Review of a minibinder against a bacterial helix-hairpin-helix protein

The target was a bacterial protein containing a class 1 helix-hairpin-helix DNA-binding motif, possibly represented here by a single domain. Its site spanned helices and loops rich in lysine and arginine.

Target sequence: MDEKEELANIFKHLADILAYLGEDRFKVRAYRRAAEALEELGEDVRKLAAEGKLQDVPGVGKAIARKIEEFLTTGRMHKYDEALRSVSDGIAELLKLPGLGPRTVAKLVEMGIDNPGALLRALAEGRAFPGLRVRWDEVKKVLEDL

Starting 79-residue minibinder: GFNFNDENFTEDDMLEYFDAFEQAFKDTLKKLKEGGASEEDIERLRREYEYYYRRMKGAKNAEEFIRTFYEFHDYIERQ

Modelled complex:
Amino acid sequence: MDEKEELANIFKHLADILAYLGEDRFKVRAYRRAAEALEELGEDVRKLAAEGKLQDVPGVGKAIARKIEEFLTTGRMHKYDEALRSVSDGIAELLKLPGLGPRTVAKLVEMGIDNPGALLRALAEGRAFPGLRVRWDEVKKVLEDL
Amino acid sequence: GFNFNDENFTEDDMLEYFDAFEQAFKDTLKKLKEGGASEEDIERLRREYEYYYRRMKGAKNAEEFIRTFYEFHDYIERQ
Repeated sequence: MDEKEELANIFKHLADILAYLGEDRFKVRAYRRAAEALEELGEDVRKLAAEGKLQDVPGVGKAIARKIEEFLTTGRMHKYDEALRSVSDGIAELLKLPGLGPRTVAKLVEMGIDNPGALLRALAEGRAFPGLRVRWDEVKKVLEDL
Repeated sequence: GFNFNDENFTEDDMLEYFDAFEQAFKDTLKKLKEGGASEEDIERLRREYEYYYRRMKGAKNAEEFIRTFYEFHDYIERQ
């Protein structure tokens, strides 16, 4: 996975964690757009950073550019590390699953399902989740491959 | 101006709000252009953006900064 894809995945996961935690929706939206911008970016992100052109990318402002630079120079992003420490590992992993948004994960946690193992067990036992619009067959396949 | 580097509102928080502010302006500008808005309407949006930008930058504290941010969003929702 190249650095651009890794950054996009980090921003997506960060946005989902922040939304789960109830962060301001405008800040959450900014992180989602940063992820989309990186997914669509045709240029090398490291080259843009070296040339001081990260903010030329639509969806990448000063806050996002600084986080990209931090990741490229240190291999870490403090904002993301902090977000990961603010939730359990189980919840963080649920928030990575394709097809599960922060609201759905919050509902699962309310039902006592707070990690991937618990979710897989519930699905294997045929538990139903009425009102949650999720492709449960696809989620189950992803969980079985973990 | 006020220094936003305190425990409850950091420089990163401020920059995140400015990123969101800039994006909201760009989204609204795109919407107006695609909807056939007049040059006068587009120029009005630019002037309002500059007005709210200056108020945010000159805010005395985090409460005023964030309130001004939301006032801009109320304005563009009516556009």

All structures and effects on binding were computed, so they are plausible guesses rather than measurements.

Initially, the binder's first helix lay across target K27, R33 and the stretch from G61 to K67, while its third helix met target F26. Each design made several replacements in the incumbent, the best binder so far, and was compared with it.

By the model's reckoning, E11->R + Y17->K + F69->K + Y70->D bound far more weakly than the starting design. No reliable pose emerged. Arginine may have repelled target R66, formerly E11's salt-bridge partner, while charges replaced the rings that had covered target D24, F26 and K27.

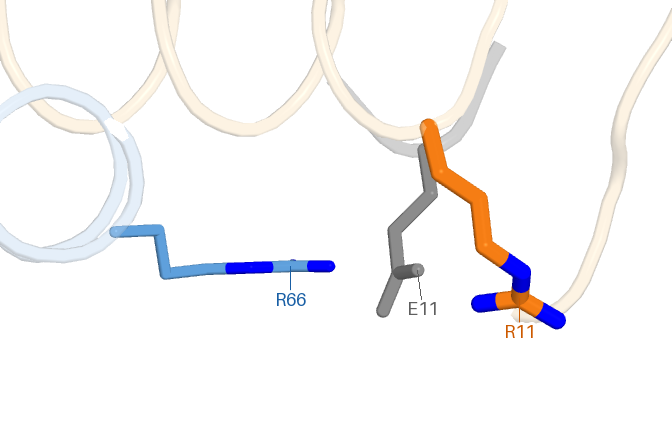
E11->R near target R66, overlaid on the earlier pose, with the old side chain gray, the new one orange and the target blue. The close-ups each come from a single predicted structure, whose polar contacts are dashed; a bond that most other predictions lack is treated as absent in the text.

Once L15->I + E16->K + Y17->R + D19->M was introduced, predicted binding became far weaker, and the binder could not be placed with confidence. Lysine presumably could not replace E16's salt bridges to target K27, K67 and K79, nor methionine D19's hydrogen bonds to the target backbone at K62, A63 and I64.

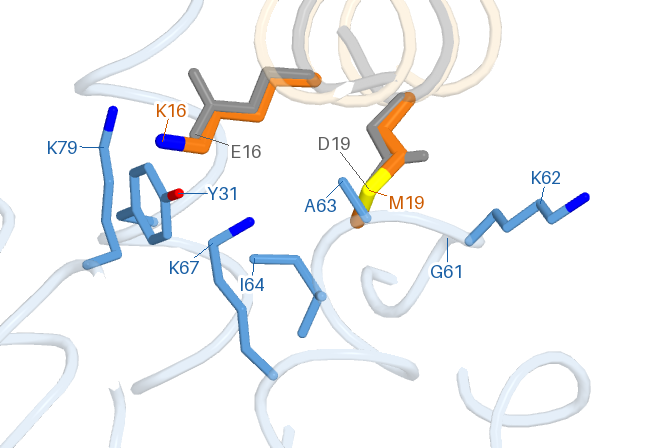
E16->K + D19->M overlaid on the earlier pose, with target Y31, G61 to I64, K67 and K79.

The L15->E + F69->W design was expected to lose much of its affinity. Glutamate traded leucine's packing against target A63 and R66 for salt bridges to K62 and R66, while tryptophan stayed on target F26. Lost nonpolar contact or the bulkier ring may have outweighed the new charge pairs.

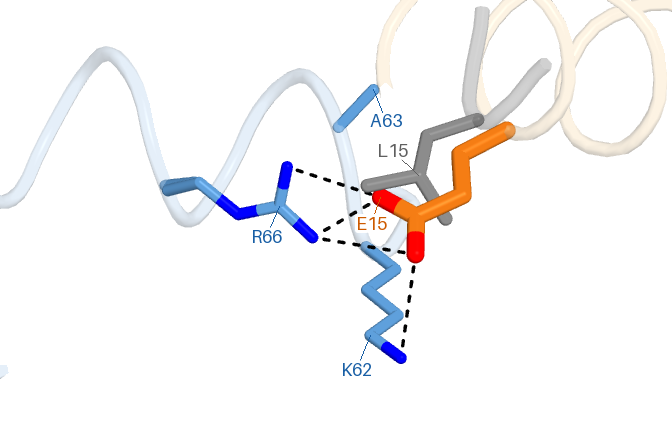
L15->E beside target K62, A63 and R66.

The computed verdict on D19->E + Q23->D was much worse binding. The longer acid at 19 hydrogen-bonded to the target backbone at G61 instead of K62, retaining A63 and I64. Binder D23 gained salt bridges to target R29 and R33, so added charge pairs again brought no net benefit.

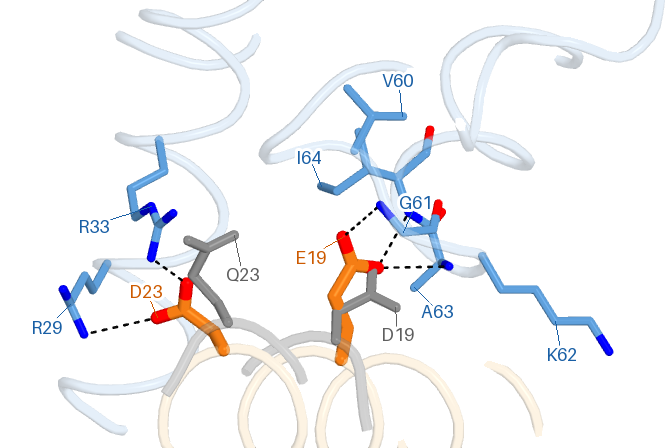
D19->E + Q23->D with target R29, R33 and V60 to I64.

The model rated D12->E + Y17->W a stronger binder, and it became the incumbent. E12 kept the salt bridge to target K67 and, probably through its longer reach, added a hydrogen bond to H78. W17 gave up tyrosine's hydrogen bond to target D24 but laid a broader ring against D24 and K27. Either replacement could have supplied the gain.

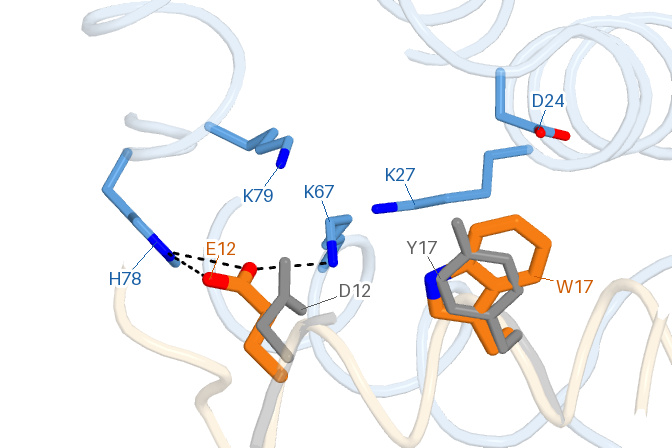
D12->E + Y17->W with target D24, K27, K67, H78 and K79.

With Q23->V + I76->A introduced, modelled binding became tighter, and both were carried forward. Valine preserved glutamine's packing against target R33 and added A30, a plausible partner for a small nonpolar side chain, although binder D27 lost its salt bridge to R33. Position 76 had no consistent target contact before or after.

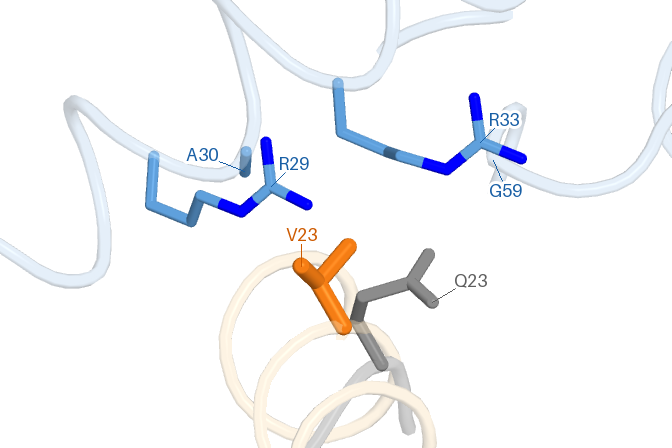
Q23->V among target R29, A30, R33 and G59.

The L15->D + E16->Y + A20->T + E77->D design was predicted to lose affinity heavily. Its placement was uncertain, but it removed both the acid paired with target K27, K67 and K79 and the leucine resting on K62, A63 and R66, either a likely cost.

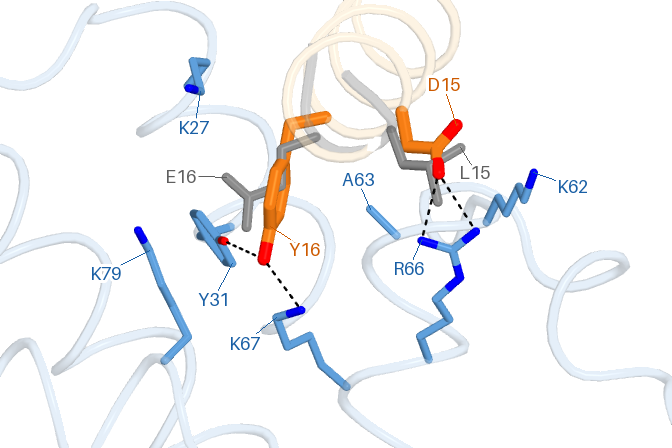
L15->D + E16->Y with target K27, Y31, A63, R66, K67 and K79.

For D19->Q + V23->T, the predicted verdict was sharply worsened binding. Threonine kept valine's contacts, but glutamine's hydrogen bonds went to the target backbone at G59 and G61 rather than K62 to I64. Binder E16 also came near the like-charged target E23. Aspartate probably suited the exposed backbone NH groups at the start of the target helix better than a neutral amide did.

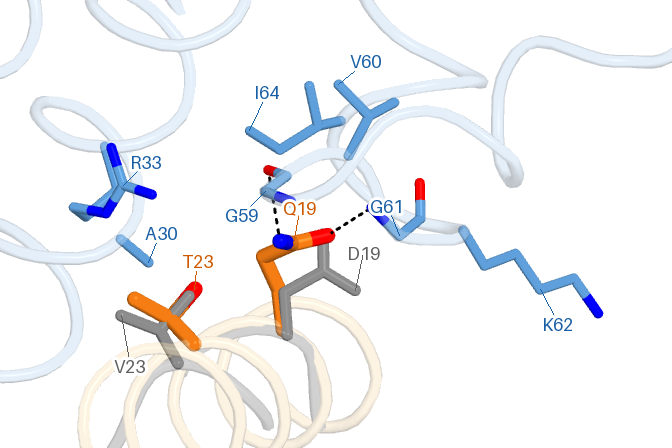
D19->Q + V23->T with target A30, R33, G59 to K62 and I64.

As the model judged it, D19->H + A20->W bound far more weakly than the incumbent. No dependable pose was found. Histidine may have disrupted aspartate's backbone bonds, and tryptophan may have crowded target F26 and K27, where alanine had fitted.

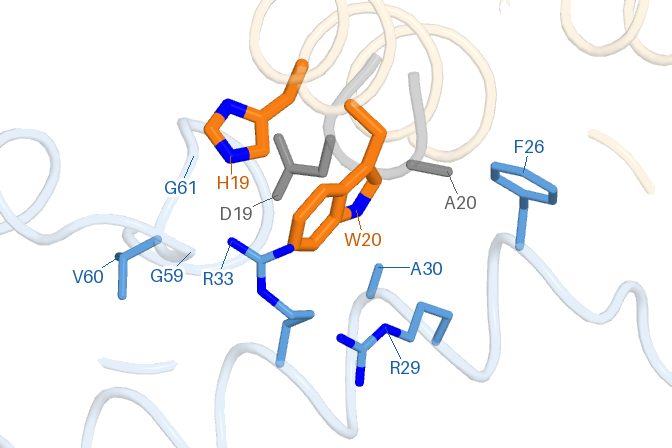
D19->H + A20->W near target F26, R29, A30, R33 and G59 to G61.

After A20->L + Y70->I + H73->L + E77->K, predicted binding became much weaker, again without a trustworthy pose. Binder A20, Y70 and H73 had all touched target F26, so aliphatic replacements may have spoiled the fit around that ring despite being nonpolar.

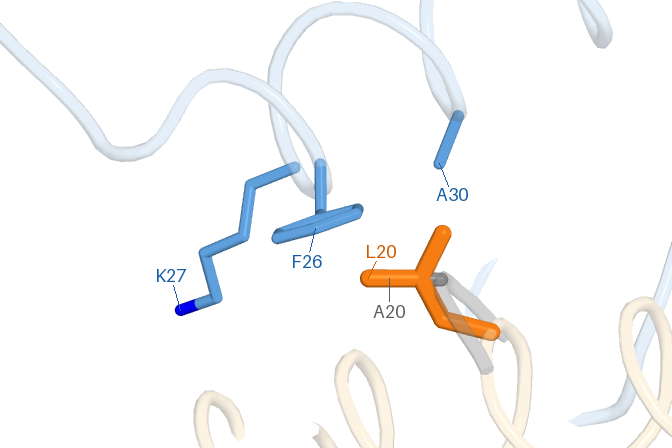
A20->L beside target F26, K27 and A30.

A large loss of affinity was expected for E12->V + A20->P + A24->L + E77->K. Valine forfeited glutamate's bonds to target K67 and H78. Proline added contact with target A30 but probably strained the first helix, where L15 lost target K62 and A63. Binder positions 24 and 77 still made no lasting contact.

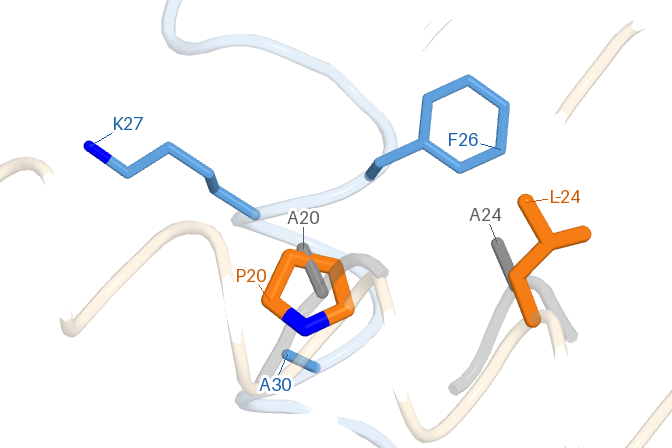
A20->P + A24->L with target F26, K27 and A30.

The modelled verdict on E12->Y + F69->W was far poorer binding. Tyrosine hydrogen-bonded to target K67 but lost the salt bridge there and the bond to H78. W69 remained on target F26. Both designs containing W69 had fared badly, though neither isolated its effect.

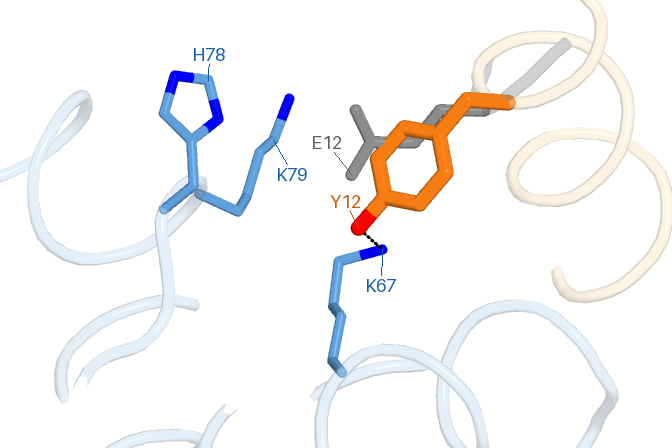
E12->Y beside target K67, H78 and K79.

By the model's estimate, E11->D + L15->V was a weaker binder than the incumbent. Aspartate retained the salt bridge to target R66, whereas valine touched target K62 and A63 but no longer R66, suggesting that leucine's length was useful.

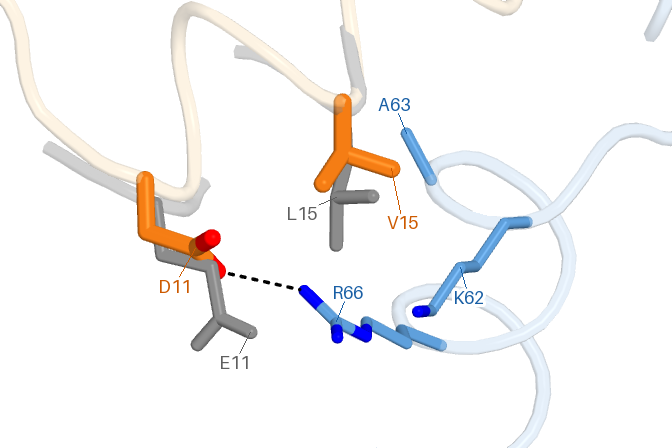
E11->D + L15->V with target K62, A63 and R66.

Once E12->I + L15->I was in place, computed binding became far weaker. I12 lost the links to target K67 and H78, and I15, like valine, missed target R66. Binder E11 lost its salt bridge too, so this end of the helix appeared to have loosened.

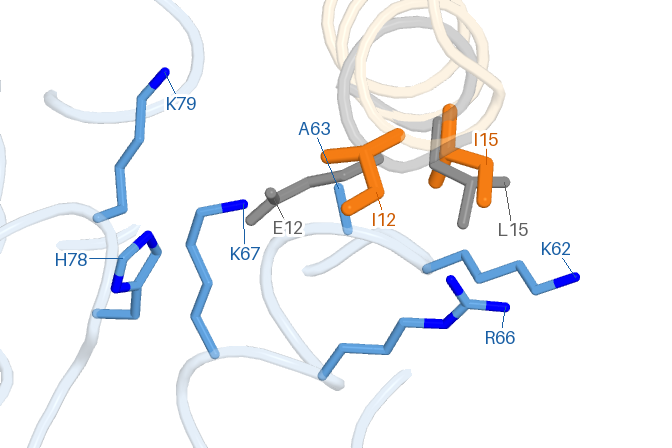
E12->I + L15->I with target K62, A63, R66, K67 and H78.

The A20->F + E77->L design was predicted to give up considerable affinity. Phenylalanine added target A30 to alanine's contacts, but binder L15 lost target K62 and A63, and binder E11 lost R66. Position 77 still lacked a stable partner. Extra bulk at 20 may have shifted the first helix.

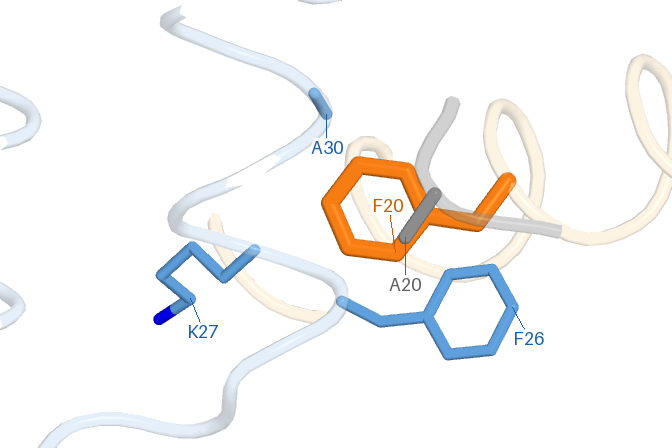
A20->F beside target F26, K27 and A30.

For K26->L + Y51->R + I66->L + H73->A, the computed verdict was improved binding, making this the incumbent. Leucine reached P58 in the target loop, where lysine had made no regular contact, and A73 still touched target F26. Binder D19 added a hydrogen bond to the target backbone at G61, and binder E77 paired with target R25. Positions 51 and 66 stayed off the interface. The new nonpolar contact plausibly helped, but no replacement could be credited alone.

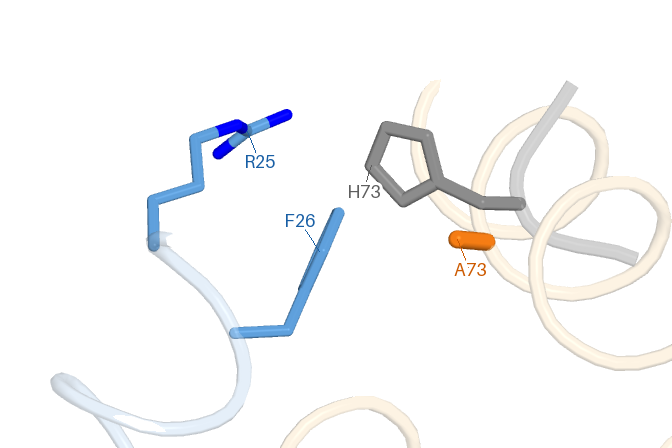
H73->A beside target R25 and F26.

The model reckoned E11->R + D19->F + D27->E + F69->E a far weaker binder. It gave no convincing pose. Phenylalanine could not supply D19's hydrogen bonds, and glutamate was presumably a poor substitute for the ring against target F26.

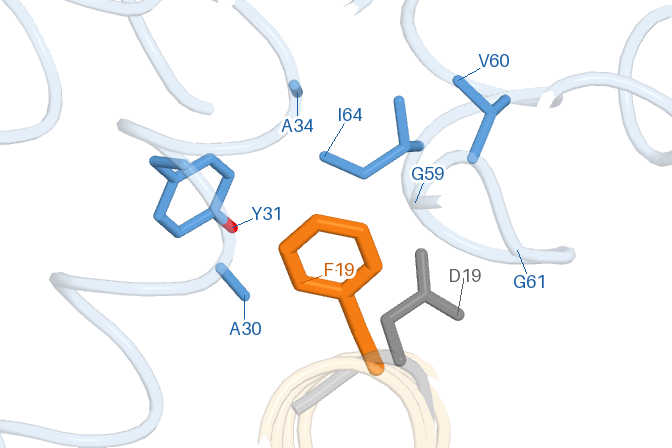
D19->F overlaid on the earlier pose, near target A30, Y31, A34, G59 to G61 and I64.

With D19->L + E22->D + L26->D + Y70->N introduced, predicted binding became much weaker. L19 lay against target A30, A63 and I64 without the backbone bonds, and D22 lost a marginal loop contact. D26 exchanged target P58 for a salt bridge to R33. N70 let go of target D24 and F26, and binder F69 also left F26. The new contacts apparently could not offset these losses.

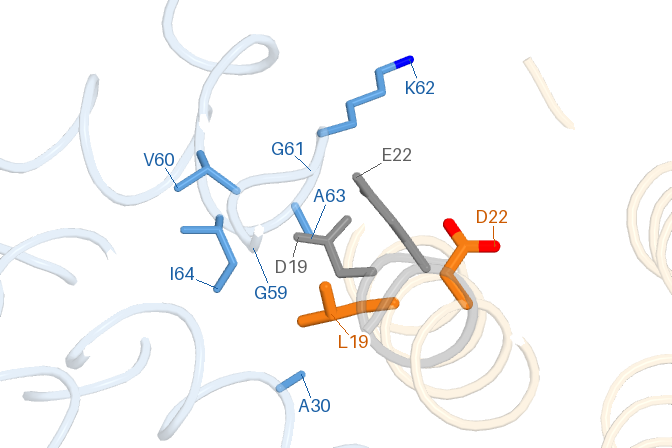
D19->L + E22->D with target A30 and G59 to I64.

The F69->P + Y70->F design was expected to lose affinity. Both positions lost their hold on target F26, which binder A24 now touched, and the tyrosine's hydrogen bond to target D24 disappeared. Proline may have distorted the third helix.

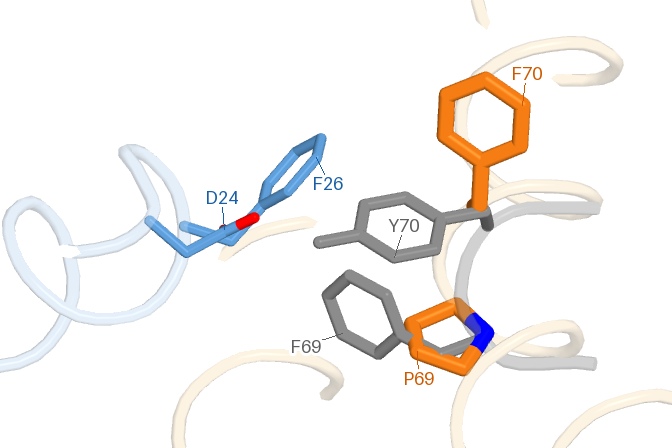
F69->P + Y70->F with target D24 and F26.

The best design overall combined D12->E + Y17->W + Q23->V + K26->L + Y51->R + I66->L + H73->A + I76->A. It was predicted to bind far better than the start, with a confidently modelled interface.

Final sequence: GFNFNDENFTEEDMLEWFDAFEVAFLDTLKKLKEGGASEEDIERLRREYERYYRRMKGAKNAEEFLRTFYEFADYAERQ

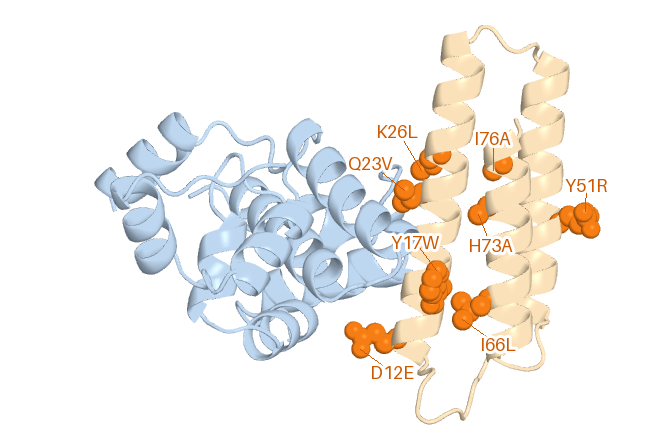
The final complex, with the target pale blue, the binder pale orange and side chains that differ from the start as orange spheres.

The predictions favored a first helix with precisely placed acids: D19 against the target backbone from G61 to I64, E16 among target K27, K67 and K79, and E12 reaching target K67 and H78. Around these they favored nonpolar packing, with L15 on target K62, A63 and R66, W17 on D24 and K27, a small A20 on F26 and K27, V23 on A30 and R33, and L26 on P58. On the third helix, F69, Y70 and A73 gathered around target F26, with Y70 also bonding to D24. Binder D27 and E77 paired with target R29 and R25, respectively.

Because replacements always came in groups, each preference remained an inference. The predictions disfavored designs that replaced D19, even with glutamate, removed the acids at 12 or 16, enlarged A20, exchanged L15, F69 or Y70, or put proline in an interface helix. Basic as the site was, extra salt bridges did not rescue designs that disturbed the packing or the backbone hydrogen bonds.